# A helical minibinder for a Phd/YefM family antitoxin

The starting design is an 87-residue minibinder that rests against a mostly helical stretch of its target, a type II toxin-antitoxin system Phd/YefM family antitoxin from Coriobacteriales.

Target: MRIVSSKTLRNDYSAVVADAHECGEPIFVTRNGAEDLVVMSHEAFLARERMLDERAAVLEAEADYRLRGVSYGLDDAASMLRAARSAQGVA

Starting design: MSESQRKFLEFLMLMRALFYRILPAAKDPEKSYRKIMELAYQIKEELEEDIEDVEDPEEREALREMLEDAYERMTATLYEILKEKMQ

Binder helix 1 runs from the target's Gln88, past a nonpolar patch around Leu81, to the acidic Asp53 and Glu54. Helix 2 meets target Leu74, Arg82 and Arg85, while helix 3 lies near target Arg50 and Glu54. All structures and outcomes here are computed, and none has been confirmed by experiment.

## 1. L14Q

Predicted affinity decreases with L14Q in helix 1. Binder Leu14 lies against target Leu81, and the mutant cannot be placed reliably. A flexible polar amide may cover that leucine poorly.

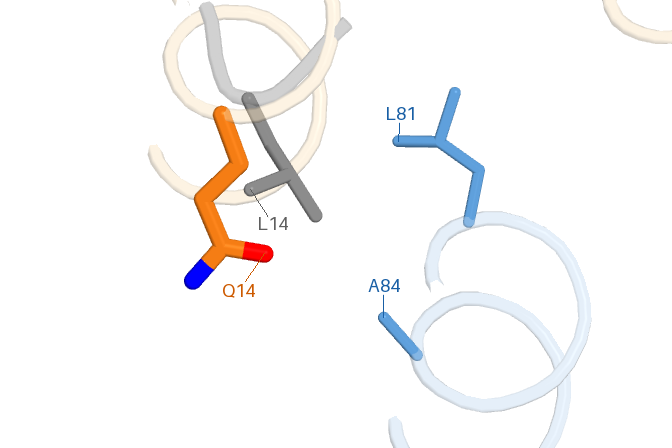
L14Q near target Leu81 and Ala84, with the old side chain gray, the new one orange and target residues blue. Throughout, dashed lines are the polar contacts of just the one model drawn; only those that persist from model to model count as bonds in the text.

## 2. M15D

M15D, one position along, is expected to hurt. Binder Met15 also touches target Leu81, and with aspartate no dependable binding mode emerges. Burying a charge there is probably costly.

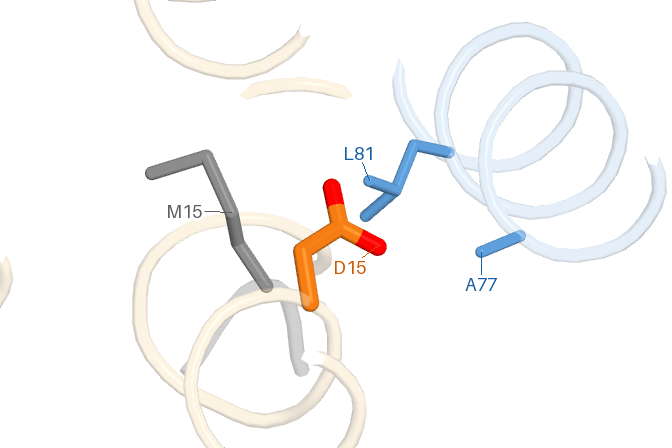
M15D laid onto the earlier design's pose, with target Ala77 and Leu81.

## 3. M15I

With M15I, predicted affinity decreases and the binder's placement is uncertain. Being nonpolar is evidently not enough: unbranched methionine may reach target Leu81 in a way that isoleucine cannot.

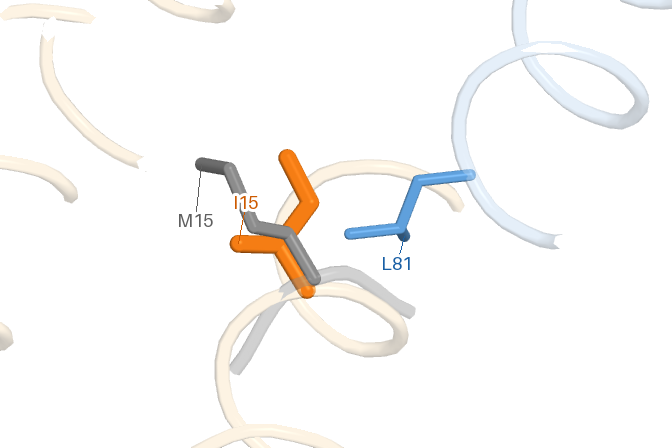
M15I beside target Leu81.

## 4. F11I

F11I in helix 1 increases predicted affinity and becomes the running best. Phenylalanine contacts target Leu81, Ala84 and Arg85; isoleucine keeps the last two and trades Leu81 for Gln88. The smaller side chain may let the helices settle differently, since binder Leu14 now reaches target Met80 and binder Ile43 reaches target Arg82.

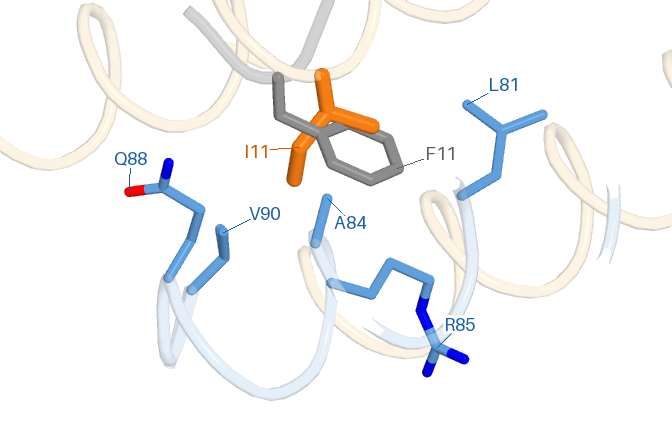
F11I among target Leu81, Ala84, Arg85, Gln88 and Val90.

## 5. K7N and Y20R

Together, K7N and Y20R in helix 1 decrease predicted affinity sharply. Binder Lys7 hydrogen-bonds to the backbone of target Gln88, while binder Tyr20 bonds to target Glu54 and covers Ala57 and Val58. The mutant has no trustworthy fit. Arginine may suit that nonpolar surface poorly, but either substitution could be responsible.

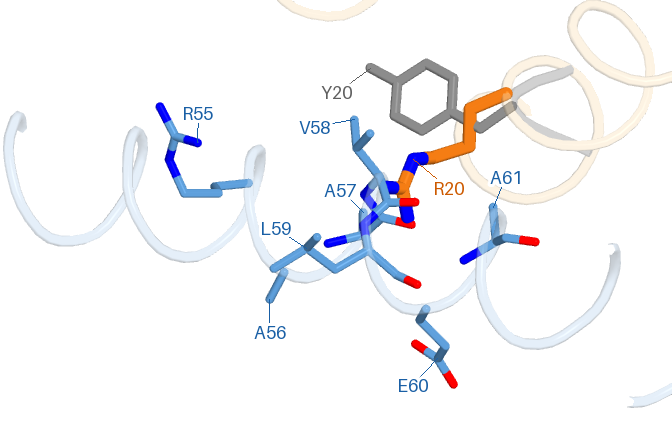
Y20R laid onto the earlier design's pose, near target Ala57, Val58 and Ala61.

## 6. D53R

D53R in helix 2 leaves predicted affinity about the same and is not kept. The binder's Asp53 has no consistent partner, and arginine only brings a like charge near target Arg85.

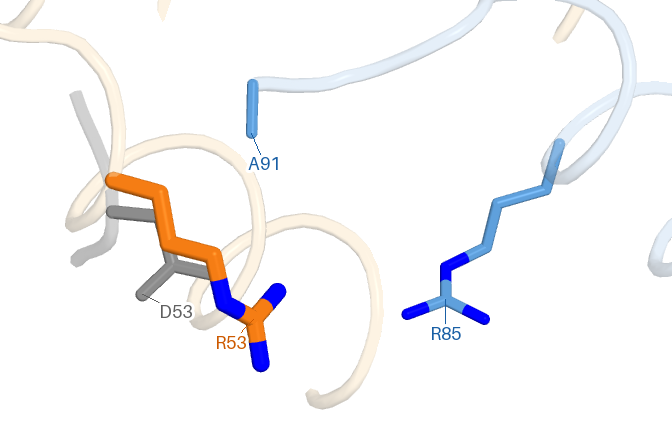
D53R with target Arg85 and Ala91.

## 7. F8Y

Little change is expected from F8Y in helix 1. Tyrosine reaches target Val90 where phenylalanine has no lasting contact, but this apparently adds little, and the running best stands.

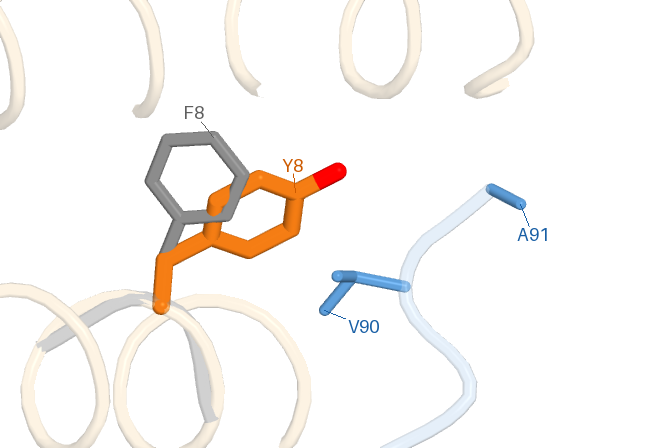
F8Y beside target Val90 and Ala91.

## 8. D50L and D69W

Combining D50L in helix 2 with D69W in helix 3 is expected to hurt. Binder Asp50 and Asp69 form salt bridges with target Arg85 and Arg50, respectively. Neither replacement can pair charges, which may explain the mutant's uncertain placement, though their effects cannot be separated.

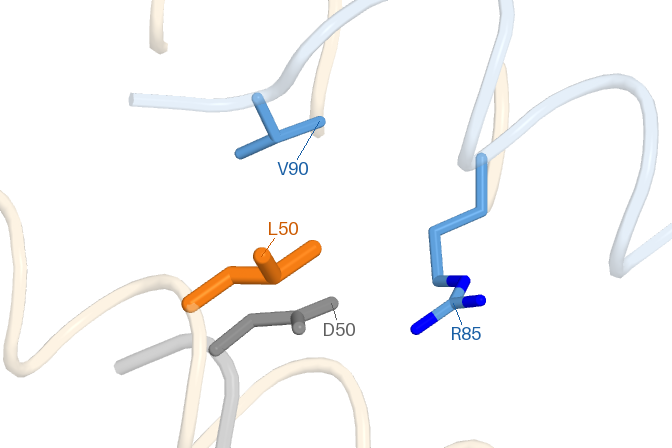
D50L near target Arg85 and Val90.

## 9. E10P and D53R

Predicted affinity increases with E10P plus D53R, and both are carried forward. In helix 1, Pro10 rests against target Gln88, replacing glutamate's hydrogen bond. Binder Arg53 bonds to the backbone of target Val90, despite lying near target Arg85. Since D53R alone is neutral, the gain probably comes from the proline or the combination, although proline usually strains a helix.

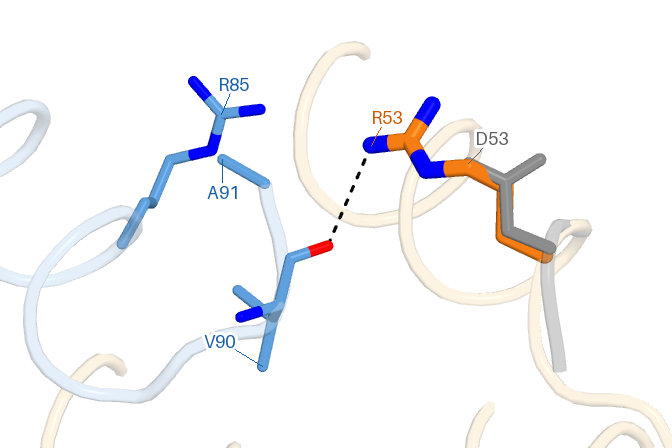
D53R with target Arg85, Val90 and Ala91.

## 10. I36V

I36V in helix 2 is expected to help, and joins the running best. Both side chains touch target Leu74, so that contact does not explain the gain. Removing a carbon may let helix 1 shift: binder Phe19 regains target Leu81, binder Pro24 meets target Tyr65, and binder Arg21 forms a backbone hydrogen bond with target Tyr72.

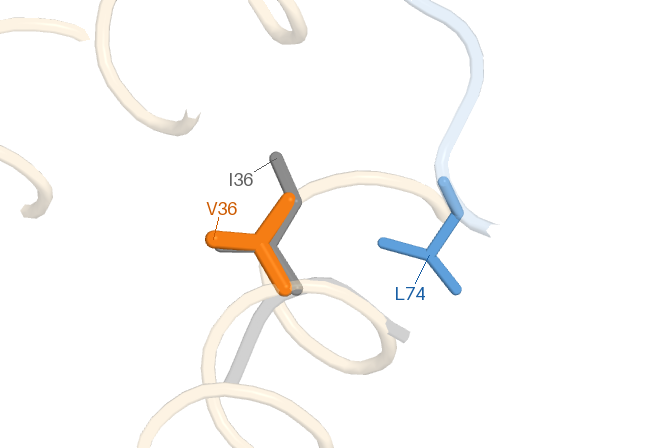
I36V beside target Leu74.

## 11. R16F

R16F in helix 1 causes a large decrease in predicted affinity. Binder Arg16 forms salt bridges with target Asp53 and Glu54 and touches Ala57, whereas phenylalanine finds no stable partner. Binder Tyr20 also loses its hydrogen bond to target Glu54. This acidic patch seems to need a positive charge.

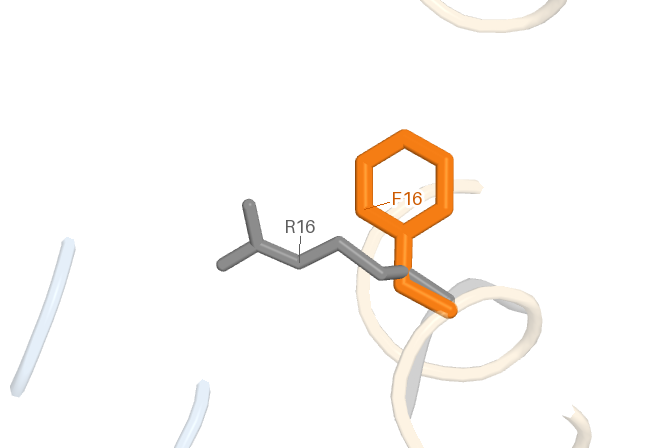
R16F, with the old binder laid onto the new pose and no target residue close enough to draw.

## 12. L14H

Predicted affinity is essentially unchanged by L14H, which is not kept. Histidine preserves leucine's contact with target Leu81. Its flat ring may supply packing that glutamine at this position does not.

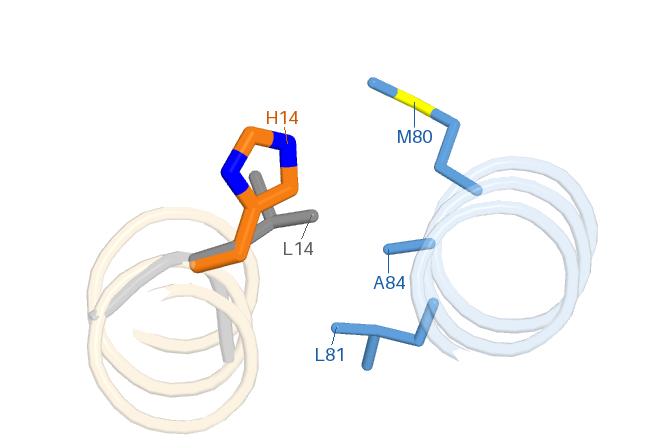
L14H with target Met80, Leu81 and Ala84.

## 13. L18R and Y20F

The helix 1 pair L18R and Y20F decreases predicted affinity. Binder Leu18 nestles among target Tyr72, Ala77, Met80 and Leu81, while arginine retains only Tyr72 and Met80. Binder Phe20 keeps tyrosine's packing but lacks the hydroxyl that bonds to target Glu54. Either loss could account for the result.

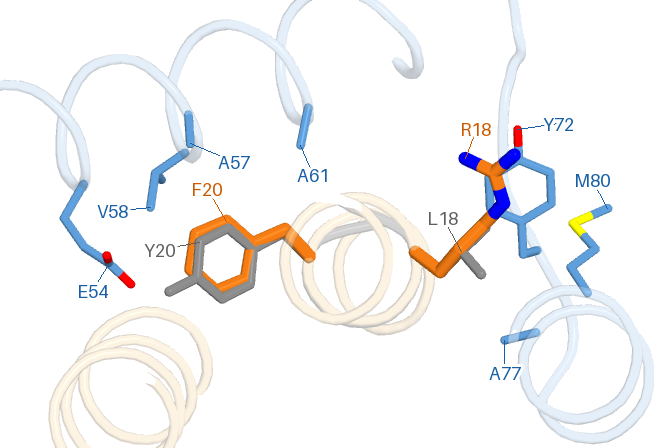
L18R and Y20F with target Glu54, Ala57, Val58, Tyr72, Ala77 and Met80.

## 14. F19V and R21M

F19V with R21M, both in helix 1, is expected to hurt greatly. Binder Phe19 touches target Leu81, and binder Arg21 pairs with target Asp64 while lying against Ala61 and Tyr72. The mutant's arrangement is unresolved, so the lost ring, the lost charge or both may matter.

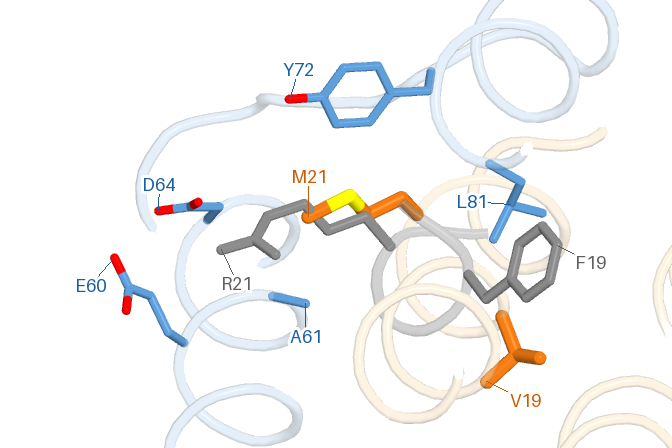
F19V and R21M near target Ala61, Asp64, Tyr72 and Leu81.

## 15. R21N

With R21N, predicted affinity holds roughly steady, and arginine stays. Asparagine gives up the salt bridge to target Asp64 but hydrogen-bonds to the backbone of target Val70 and Tyr72, which may compensate.

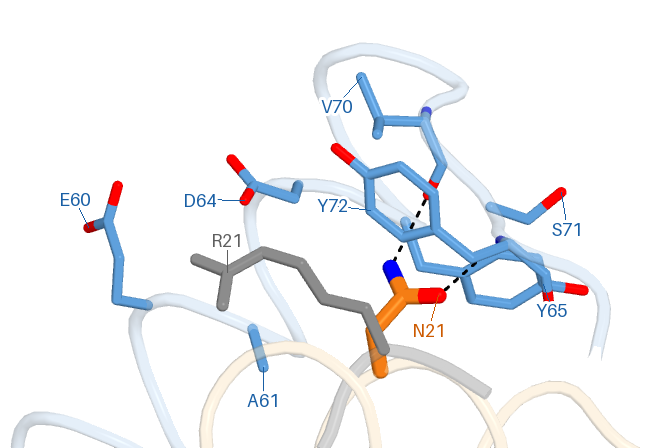
R21N with target Asp64, Val70 and Tyr72.

## 16. R21Q and A25E

Predicted affinity decreases when R21Q accompanies A25E in helix 1. Glutamine touches only target Tyr65, making neither arginine's salt bridge nor asparagine's backbone bonds. Binder Glu25 keeps alanine's contact with that tyrosine but adds a charge. Neither substitution is tested alone.

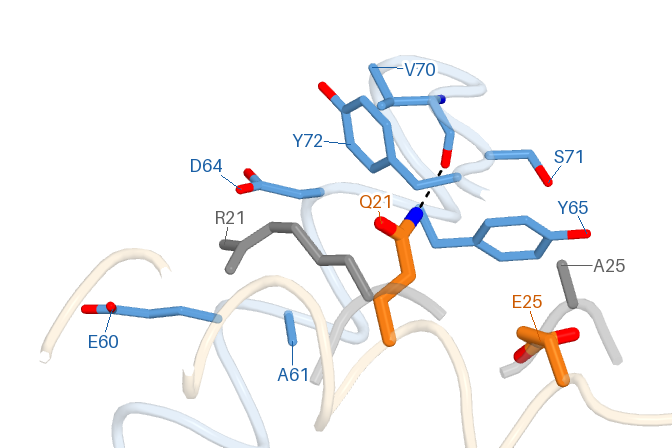
R21Q and A25E near target Asp64, Tyr65 and Tyr72.

## 17. P24I

P24I, late in helix 1, increases predicted affinity and is carried forward. Proline touches only target Tyr65, whereas isoleucine also reaches Ala61 and Glu62. Broader packing is a plausible cause, and restoring a backbone amide hydrogen may steady the helix.

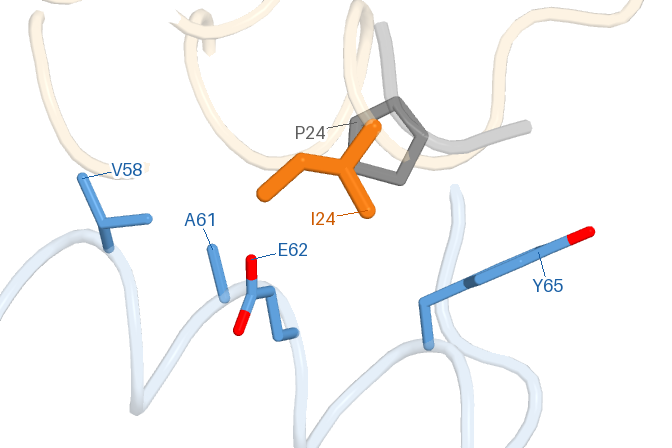
P24I among target Val58, Ala61, Glu62 and Tyr65.

## 18. R16Y

R16Y is expected to hurt severely. Tyrosine touches target Val58 instead of bridging to Asp53 and Glu54, and the hydrogen bond from binder Tyr20 moves from target Glu54 to Glu62. As with phenylalanine, losing the charge appears to dislodge this part of helix 1.

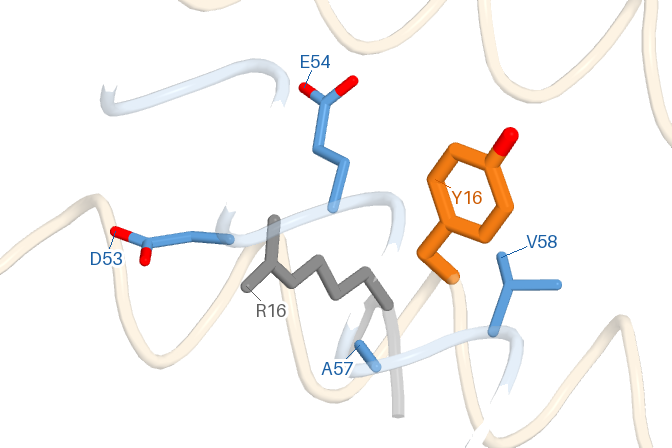
R16Y with target Asp53, Glu54, Ala57 and Val58.

## The best design and what the target favors

The overall best is mutant 17, which carries E10P, F11I, P24I, I36V and D53R. Its predicted affinity is far above that of the start, and its interface is modelled with confidence.

Final design: MSESQRKFLPILMLMRALFYRILIAAKDPEKSYRKVMELAYQIKEELEEDIERVEDPEEREALREMLEDAYERMTATLYEILKEKMQ

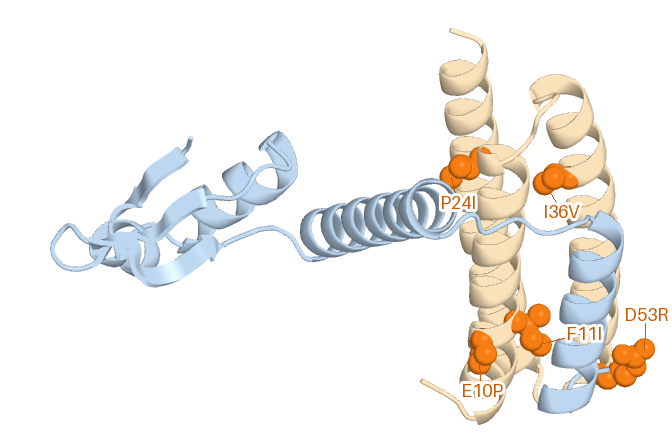
The whole final complex, with the target pale blue, the binder pale orange and side chains that differ from the start as orange spheres.

Helix 1 carries most of the interface. The predictions most clearly favor arginine at binder position 16, opposite target Asp53 and Glu54, where both aromatic replacements are costly. Around target Leu81 they favor methionine at 15 over aspartate or isoleucine, and leucine or histidine at 14 over glutamine. Isoleucine is preferred at 11 and 24, and valine at 36, while Pro10 is supported only alongside Arg53. Position 21 accepts arginine or asparagine, each making polar contacts with the target.

With less certainty, because the evidence comes from paired substitutions, the predictions favor keeping binder Leu18 and Phe19 for nonpolar packing, Tyr20 for its ring and hydroxyl, and Asp50 opposite target Arg85. Overall, they argue against placing charges on the target's Leu81 patch or leaving its Asp53 and Glu54 without the positive partner at position 16.